Nanobody mutations against a Rhizophagus ubiquitin-like domain-containing protein

Target, ubiquitin-like domain-containing protein from Rhizophagus: MGFDLGSKMSEITEITEITLNCLIVPFGRLHGLLLDRVTPRVTVRRSQTVSALEVAIQRELVAPYNTVRLSFYKTPDMTPMQPQDLISKFFDEEPRDDYCHIIVHPLSE

Starting nanobody, numbered sequentially along the chain: QVQLVESGGGLVQPGGSLRLSCAASGFPLEFLQINWYRQVPGQGLEWVTSIIMLDFTYYADSVKGRFTVSRDNPKSTVSLQMNSLKPEDTGVYYCMAIPLINIKDRHWGQGTQVTVSS

This is the structural model for those sequences.
Amino acid sequence: MGFDLGSKMSEITEITEITLNCLIVPFGRLHGLLLDRVTPRVTVRRSQTVSALEVAIQRELVAPYNTVRLSFYKTPDMTPMQPQDLISKFFDEEPRDDYCHIIVHPLSE
Amino acid sequence: QVQLVESGGGLVQPGGSLRLSCAASGFPLEFLQINWYRQVPGQGLEWVTSIIMLDFTYYADSVKGRFTVSRDNPKSTVSLQMNSLKPEDTGVYYCMAIPLINIKDRHWGQGTQVTVSS
């Protein structure tokens, strides 16, 4: 009981995790996506790749949209985020929590 | 407070054109993501088009090539030019804003009726 794990875990979380506000544009295979699903807020680790962001967002979607492959663009300049890129490449610090951070497209196949 | 007012709806023959406007006030238009939705009789809300930062535009497949969305930030107005209208385009058209800095907020206009009928 004397070990302060809670304080240490809080420090690790602030260093490693970020929360991102996304805007999903409901075109293509995402047509019909409900309005309450177009602005998901997801928490990921900065050491993960953009592929982990795809998985996190797909989990916020309901069938059949949860299987749609996704592509990502950083705001405001719409810089593409490649699946193999680290999330930390685009978000070096915790971003403001009220901004739109990422635009999400369905990946065309 | 963001407020949106649509105008330009009306009755038009198939193949005709209408231009809808969405006047925004209470927040600079350039920091709003603007969406057009329509309520088709007997169906839920259907996404039609969006215009976002840097004037990227997106269209539903059913309207692509016929509809054009644009905005005039100094005049705080978004326009939706609708050409080659079909009876299936009949509905109440709403503009909806999502502010860039309060992405959970949704601001709706009152809607404007578009009727495509002979």
């Amino acid at each position: 009981m004397g070990f302060d794990l809670g304080s240490k875990m809080s420090e690790i979380t602030e260093i490693t995790e970020i929360t991102l506000n996304c805007l999903i544009v409901p075109f293509g295979r995402l047509h019909g996506l409900l309005l309450d699903r177009v602005t998901p807020r997801v928490t990921v680790r900065r050491s993960q790749t953009v592929s982990a962001l795809e998985v996190a967002i797909q989990r916020e979607l309901v069938a059949p949209y949860n299987t749609v492959r996704l592509s990502f663009y950083k705001t405001p300049d719409m810089t593409p985020m490649q699946p193999q890129d680290l999330i930390s490449k685009f978000f070096d610090e915790e971003p403001r929590d009220d901004y739109c951070h990422i635009i999400v497209h369905p990946l065309s196949e | 407070q963001v407020q949106l007012v649509e105008s330009g709806g009306g009755l038009v023959q198939p193949g005709g054109s209408l231009r809808l406007s969405c006047a925004a006030s209470g927040f600079p238009l350039e920091f709003l993501q603007i969406n057009w939705y329509r309520q088709v009789p007997g169906q839920g809300l259907e996404w039609v088009t969006s215009i976002i930062m840097l004037d990227f535009t997106y269209y539903a497949d059913s309207v692509k090539g016929r509809f054009t969305v644009s905005r005039d930030n100094p005049k705080s107005t978004v326009s939706l030019q609708m050409n080659s209208l079909k009876p299936e385009d009949t509905g109440v058209y709403y503009c909806m804003a999502i502010p860039l800095i309060n992405i959970k907020d949704r601001h709706w206009g009152q809607g404007t009726q578009v009727t495509v009928s002979s």

All structures and binding outcomes here are computed predictions, not measurements.

Round 1. I103Q changes a binder CDR3 isoleucine that rests against target N21, L23, T39 and C100. The mutation is predicted to weaken affinity greatly, so the starting design remains the current lead. The glutamine keeps T39 and C100 and hydrogen-bonds to the backbone of target C22, but leaves N21 and L23. The polar bond probably cannot repay the lost nonpolar packing.

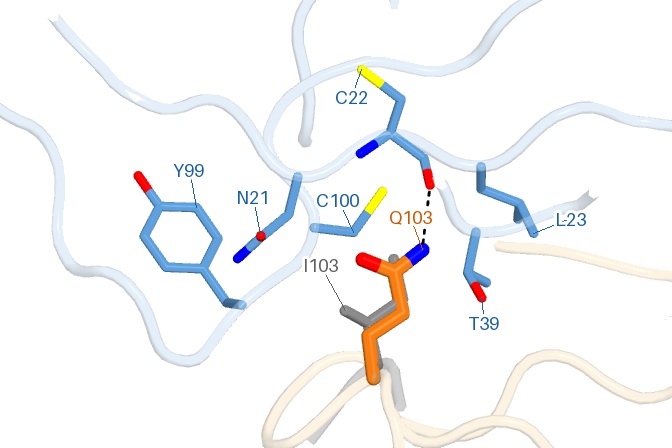
Binder I103Q, with the old side chain gray, the new one orange, and target N21, C22, L23, T39 and C100 blue. In every panel, a dashed line is a polar contact in that particular model; the text follows the consensus of the predictions, so the two can differ.

Round 2. Y58T shortens a binder CDR2 tyrosine that lies against target V25, F27 and H105 and hydrogen-bonds to the histidine. Predicted outcome: loss of affinity. The binder docks differently, with T58 on target Y99. Threonine is probably too short to span the original patch.

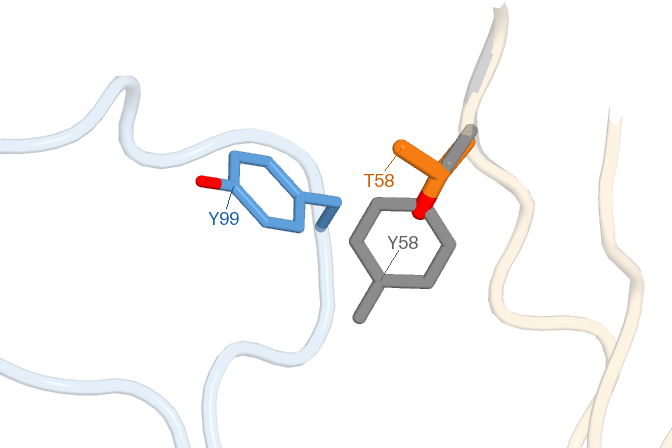
Y58T beside target Y99, with the old binder overlaid on the new pose.

Round 3. L54V+N102S alters binder L54 in CDR2, which touches target D77, and N102 in CDR3, which shares a backbone hydrogen bond with target D98. The computed binding verdict is strongly unfavorable. S102 keeps that bond, while V54 has no consistent partner. Lost reach at 54 is a plausible cause, though neither mutation is tested alone.

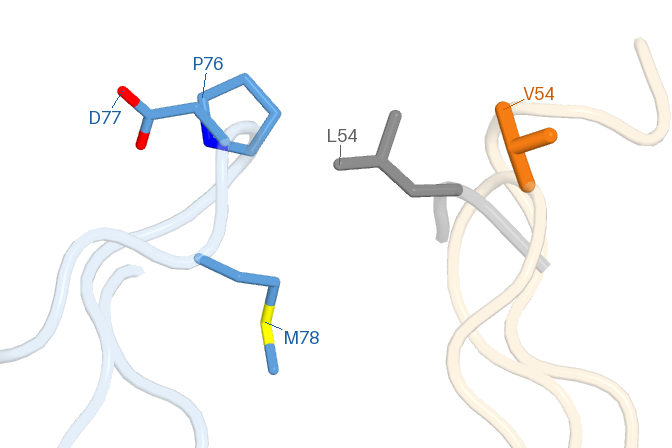
L54V with target P76, D77 and M78.

Round 4. Y58M+Y59I replaces the binder tyrosine on target V25, F27 and H105, along with its neighbor, which only grazes F27. Modelled binding is essentially unaffected, and the pair is not kept. In a different pose, M58 meets target T75, P76 and Y99, and I59 makes a backbone hydrogen bond to Y99. These contacts may offset those lost, so the tie does not show that methionine fits the original site.

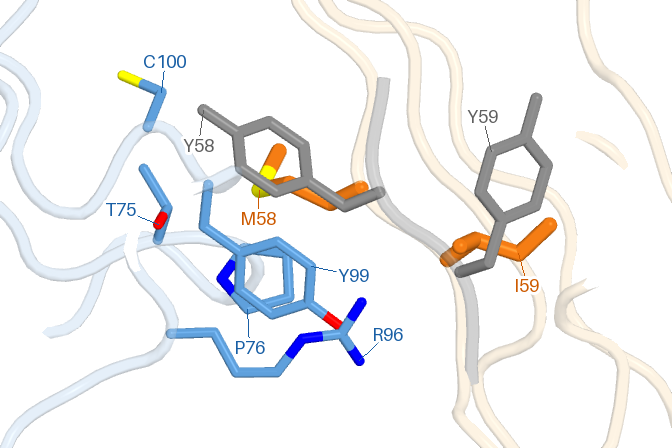
Y58M+Y59I with target T75, P76 and Y99, the old binder overlaid on the new pose.

Round 5. Y58E+L100I changes the same binder tyrosine and CDR3 L100, whose backbone hydrogen-bonds to that of target C100. With both made, the binder is expected to grip far more loosely than the current lead. No reliable bound arrangement emerges. A charge beside target V25 and F27 could be costly, but there are no contacts to confirm this.

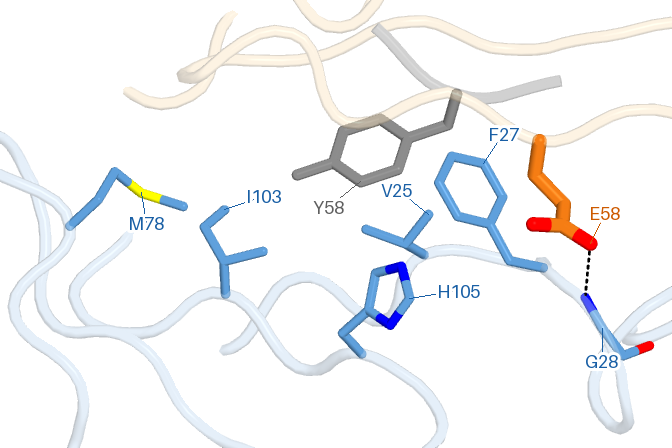
Y58E with target V25, F27 and H105.

Round 6. Y58L+L100Y revisits these binder positions, which face target V25, F27 and H105 and the C100 backbone, respectively. The variant is logged as likely looser than the current lead. The pose changes: L58 touches target Y99, while Y100 takes over V25 and F27 and makes a backbone hydrogen bond to H105. That patch seems to suit an aromatic ring, although the rearrangement apparently does not recover what is lost.

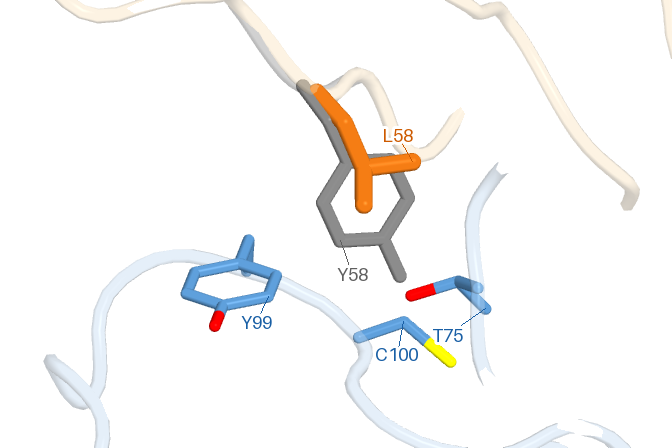
Y58L with target T75, Y99 and C100, the old binder overlaid on the new pose.

Round 7. Y59S trims the binder CDR2 tyrosine that brushes target F27. It is predicted to weaken affinity sharply. Serine brushes F27 too, so the contacts do not explain the loss. The larger residue may support the binder's own structure.

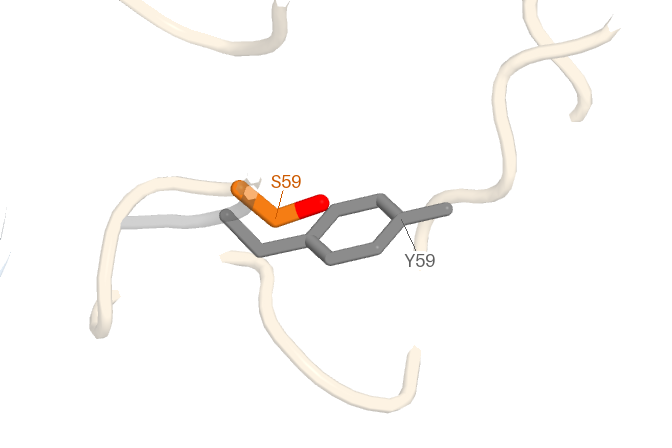
Y59S, with no target residue near enough to draw.

Round 8. P99D replaces a binder CDR3 proline that has no lasting contact with the target. Predicted outcome: a large loss of affinity. Aspartate finds no partner either, suggesting an indirect effect. Proline restricts backbone motion and may hold the following residues in a useful shape.

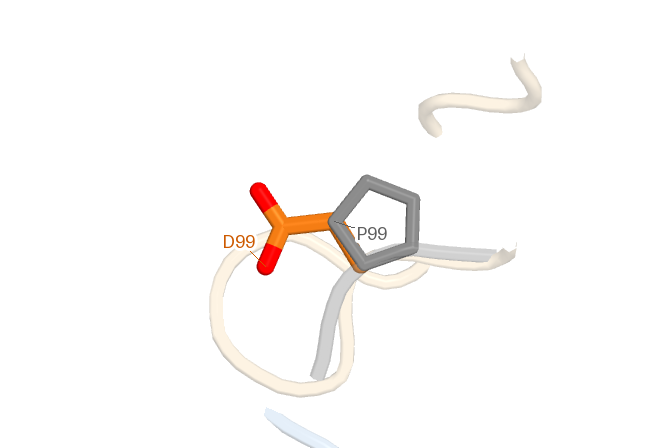
P99D, with no target residue within drawing range.

Round 9. I103V removes a methyl group from the binder side chain on target N21, L23, T39 and C100. The computed binding verdict is neutral, and the current lead stands. Valine retains N21 and C100 but gives up L23 and T39. Set beside glutamine in round 1, this suggests that branched, nonpolar character matters more than full reach.

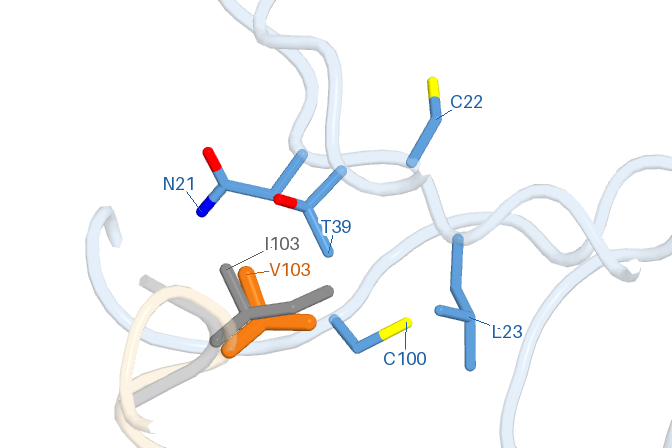
Binder I103V with target N21, L23, T39 and C100.

Round 10. P99D+I103P removes the binder's noncontacting proline and puts another at the position facing target N21, L23, T39 and C100. Modelled binding is diminished. The binder settles differently, with P103 against target Y73, M78 and H105 and D99 still unengaged. The loss is milder than for P99D alone, perhaps because the new pose partly compensates.

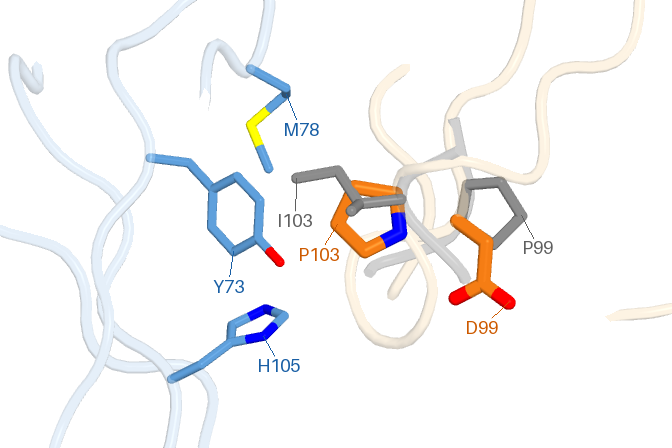
P99D+I103P with target Y73, M78 and H105, the old binder overlaid on the new pose.

Round 11. L54Y+I101R changes the binder leucine on target D77 and the CDR3 isoleucine on target Y99. Once they are made, the predicted grip is much looser than the current lead's. Y54 moves to target P76, R101 forms a salt bridge with target D98, and binder M53 loses target I103. The charge pair apparently cannot make up for the displaced packing, though the mutations' separate effects are unknown.

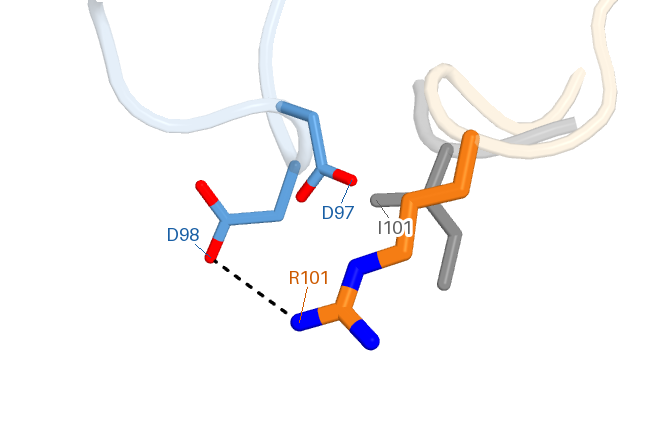
I101R with target D97 and D98, the old binder overlaid on the new pose.

Round 12. Y58A+I101G cuts back the binder side chains on the target's V25, F27 and H105 patch and on its Y99. The variant is logged as likely far looser than the current lead. In an altered pose, A58 has no stable contact and G101 merely skims target F27 and H105. Too little side chain probably remains to anchor the original arrangement.

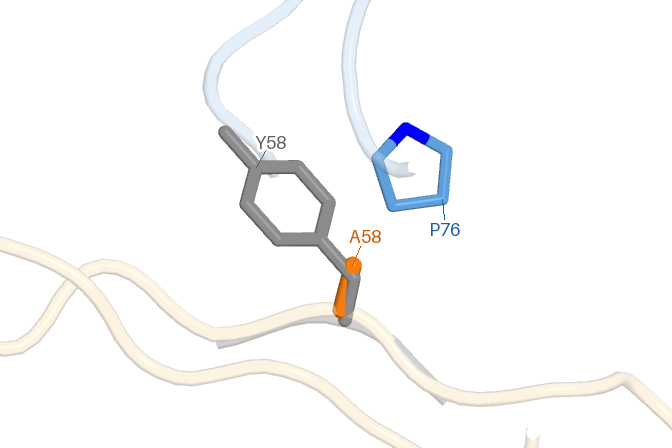
Y58A with target P76, the old binder overlaid on the new pose.

Round 13. L54F puts an aromatic ring where the binder's leucine meets target D77. This is predicted to weaken affinity severely, and the binder can no longer be placed with confidence. Together with the valine and tyrosine variants, the result hints that leucine's particular length and shape suit this spot.

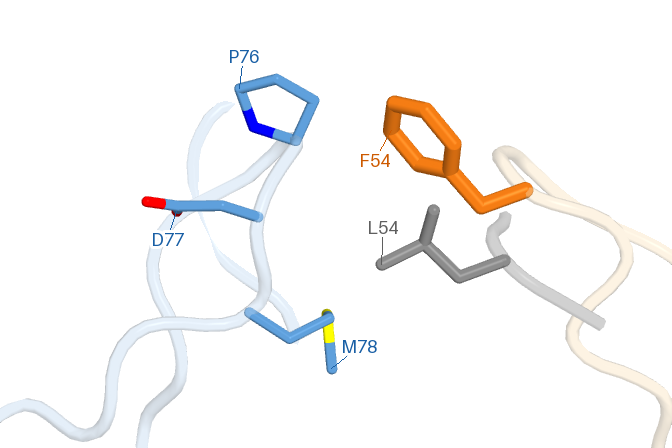
L54F with target P76, D77 and M78.

Round 14. L54I+Y58P alters the binder's CDR2 contacts with target D77 and with V25, F27 and H105. Predicted outcome: a large loss of affinity. The docking is too uncertain to assign contacts. Isoleucine branches closer to the backbone, and proline removes the aromatic ring while constraining the chain; either could disturb the fit.

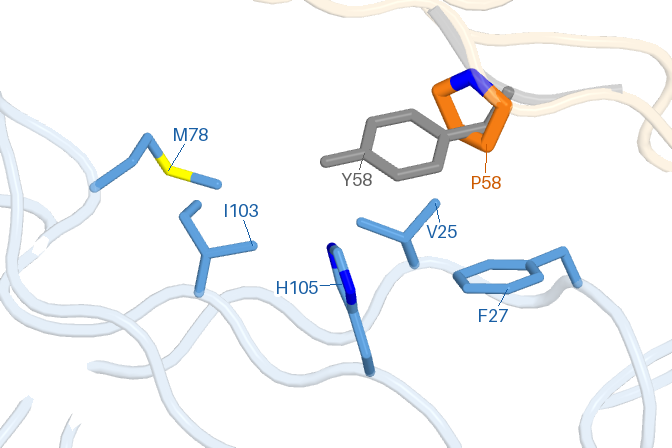
Y58P overlaid on the earlier pose, with target V25, F27 and H105.

Round 15. F56Y adds a hydroxyl to the binder CDR2 ring lying on target M78. The computed binding verdict is favorable, and this variant becomes the current lead. Y56 still lies on M78, preserving a common pairing of aromatic ring and methionine. No new bond explains the gain; the hydroxyl may simply suit a partly exposed position.

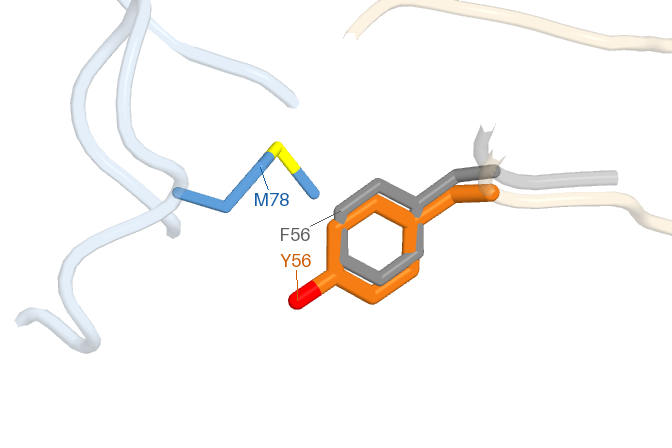
F56Y with target M78.

Round 16. I52K+Y58R puts positive charges at binder CDR2 I52, which contacts target M78 and I103, and at Y58, on target V25, F27 and H105. Modelled binding is greatly diminished relative to the current lead. No dependable pose is found. A likely reason is the cost of stripping water from charged groups against a mostly nonpolar surface.

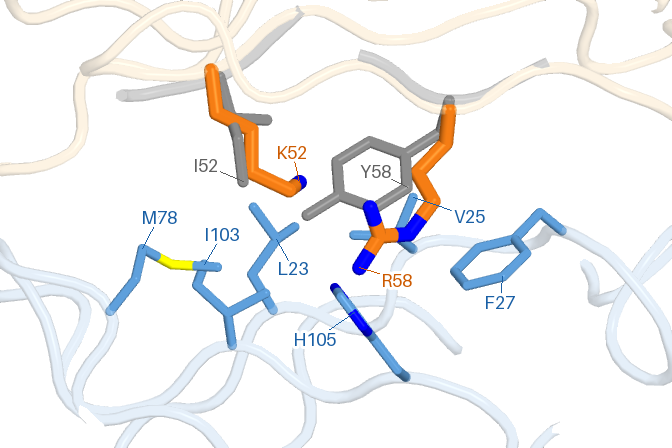
I52K+Y58R overlaid on the earlier pose, with target V25, F27, M78, I103 and H105.

Round 17. L100F+I101Y places rings at binder L100, which touches target C100 and bonds to its backbone, and I101, which rests on target Y99. With both made, the binder is expected to grip more tightly, and it becomes the current lead. F100 keeps the C100 contacts and reaches target T75, while Y101 stays on Y99. Elsewhere, binder A60 gains target H31, and binder K104 loses its hydrogen bond to the target T39 backbone. Broader packing over an intact backbone pairing may explain the gain, which cannot be assigned to either ring.

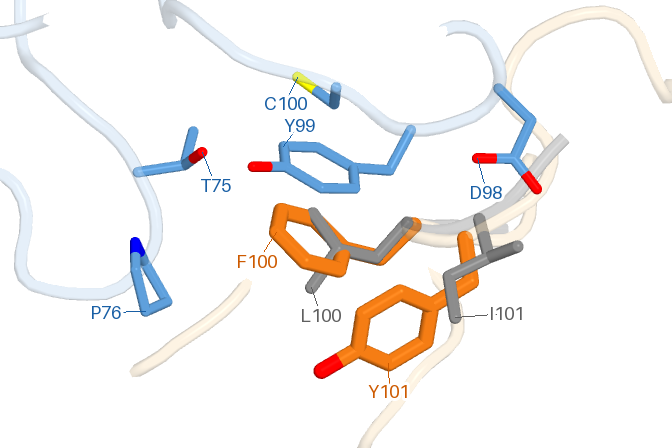
L100F+I101Y with target T75, Y99 and C100.

Round 18. I52L+N102V changes the binder isoleucine on target M78 and I103 and the asparagine paired with the target D98 backbone. The variant is logged as likely far looser than the current lead and is dropped. V102 keeps the backbone bond, but L52 retains only target I103. Binder M53 also loses target T75 and M78, and binder W47 loses a backbone hydrogen bond to target H31. Altered branching at 52 may unsettle CDR2, although N102V could contribute.

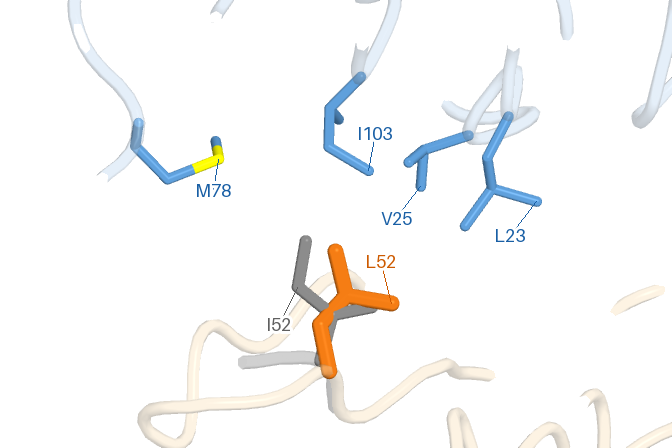
I52L with target L23, V25, M78 and I103.

Round 19. Q33A+K104R changes binder Q33 in CDR1, which leans on target L23, and K104 in CDR3, which just reaches target R41. The pair is predicted to improve affinity and is carried forward. A33 hardly meets L23, while R104 hydrogen-bonds to target N21 and lies against R41 despite their like charges. Binder N102 loses its backbone bond to target D98. Arginine's flat end group can both stack and donate hydrogen bonds, which may outweigh the repulsion, but the smaller residue at 33 could also help.

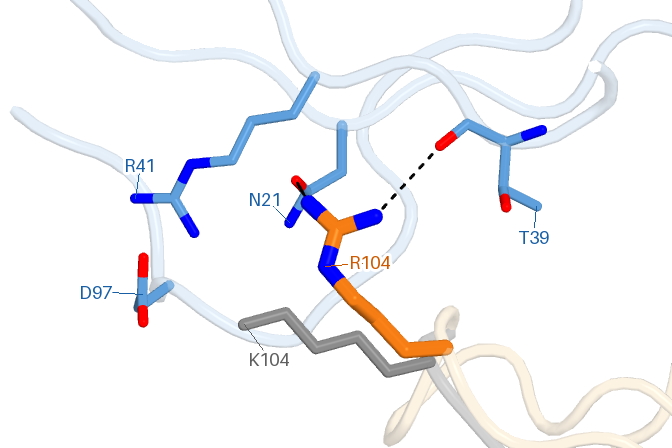
K104R with target N21, T39 and R41.

The best design overall carries Q33A+F56Y+L100F+I101Y+K104R. Its modelled interface is confident, and it is predicted to bind far better than the starting nanobody.

Final sequence: QVQLVESGGGLVQPGGSLRLSCAASGFPLEFLAINWYRQVPGQGLEWVTSIIMLDYTYYADSVKGRFTVSRDNPKSTVSLQMNSLKPEDTGVYYCMAIPFYNIRDRHWGQGTQVTVSS

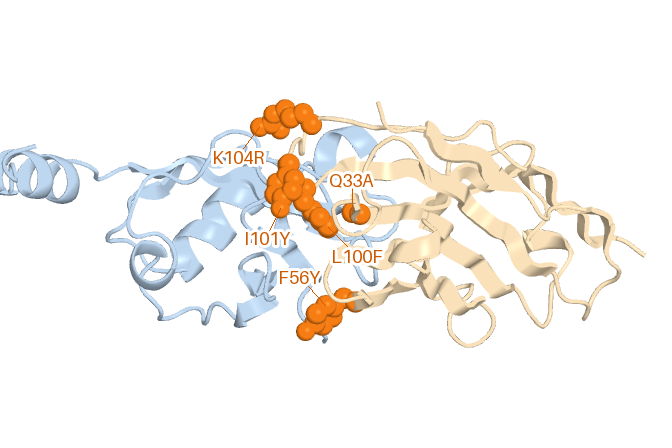
The whole final complex, with the target pale blue, the binder pale orange and side chains that differ from the start as orange spheres.

In the binder's CDR2, the predictions favor closely fitted nonpolar and aromatic side chains: I52 and M53 on target M78 and I103, leucine at 54 against target D77, and tyrosine at 56 on M78. Binder Y58 covers target V25 and F27 and hydrogen-bonds to H105. Every variant that replaces it docks differently or uncertainly.

In CDR3, they favor backbone pairing with target C100 and D98, supplied in the final design by binder F100 and I103. Aromatic residues at 100 and 101 are favored as a pair, against target C100 and Y99. Binder position 103 suits isoleucine or valine, and arginine at 104, beside target N21 and R41, is favored together with alanine at 33. Unmutated binder residues complete the modelled interface: Y37 and W108 on target L35, W47 on target P26, F27 and H31, E46 and A60 also on H31, and R106 on target T39.

The predictions argue against charges facing the nonpolar patch at binder 52 and 58, reshaping L54, and trading packing for a polar bond at binder 103. They also favor keeping binder Y59 and P99, where serine and aspartate, respectively, are computed to be very costly even though the original residues make little or no contact with the target.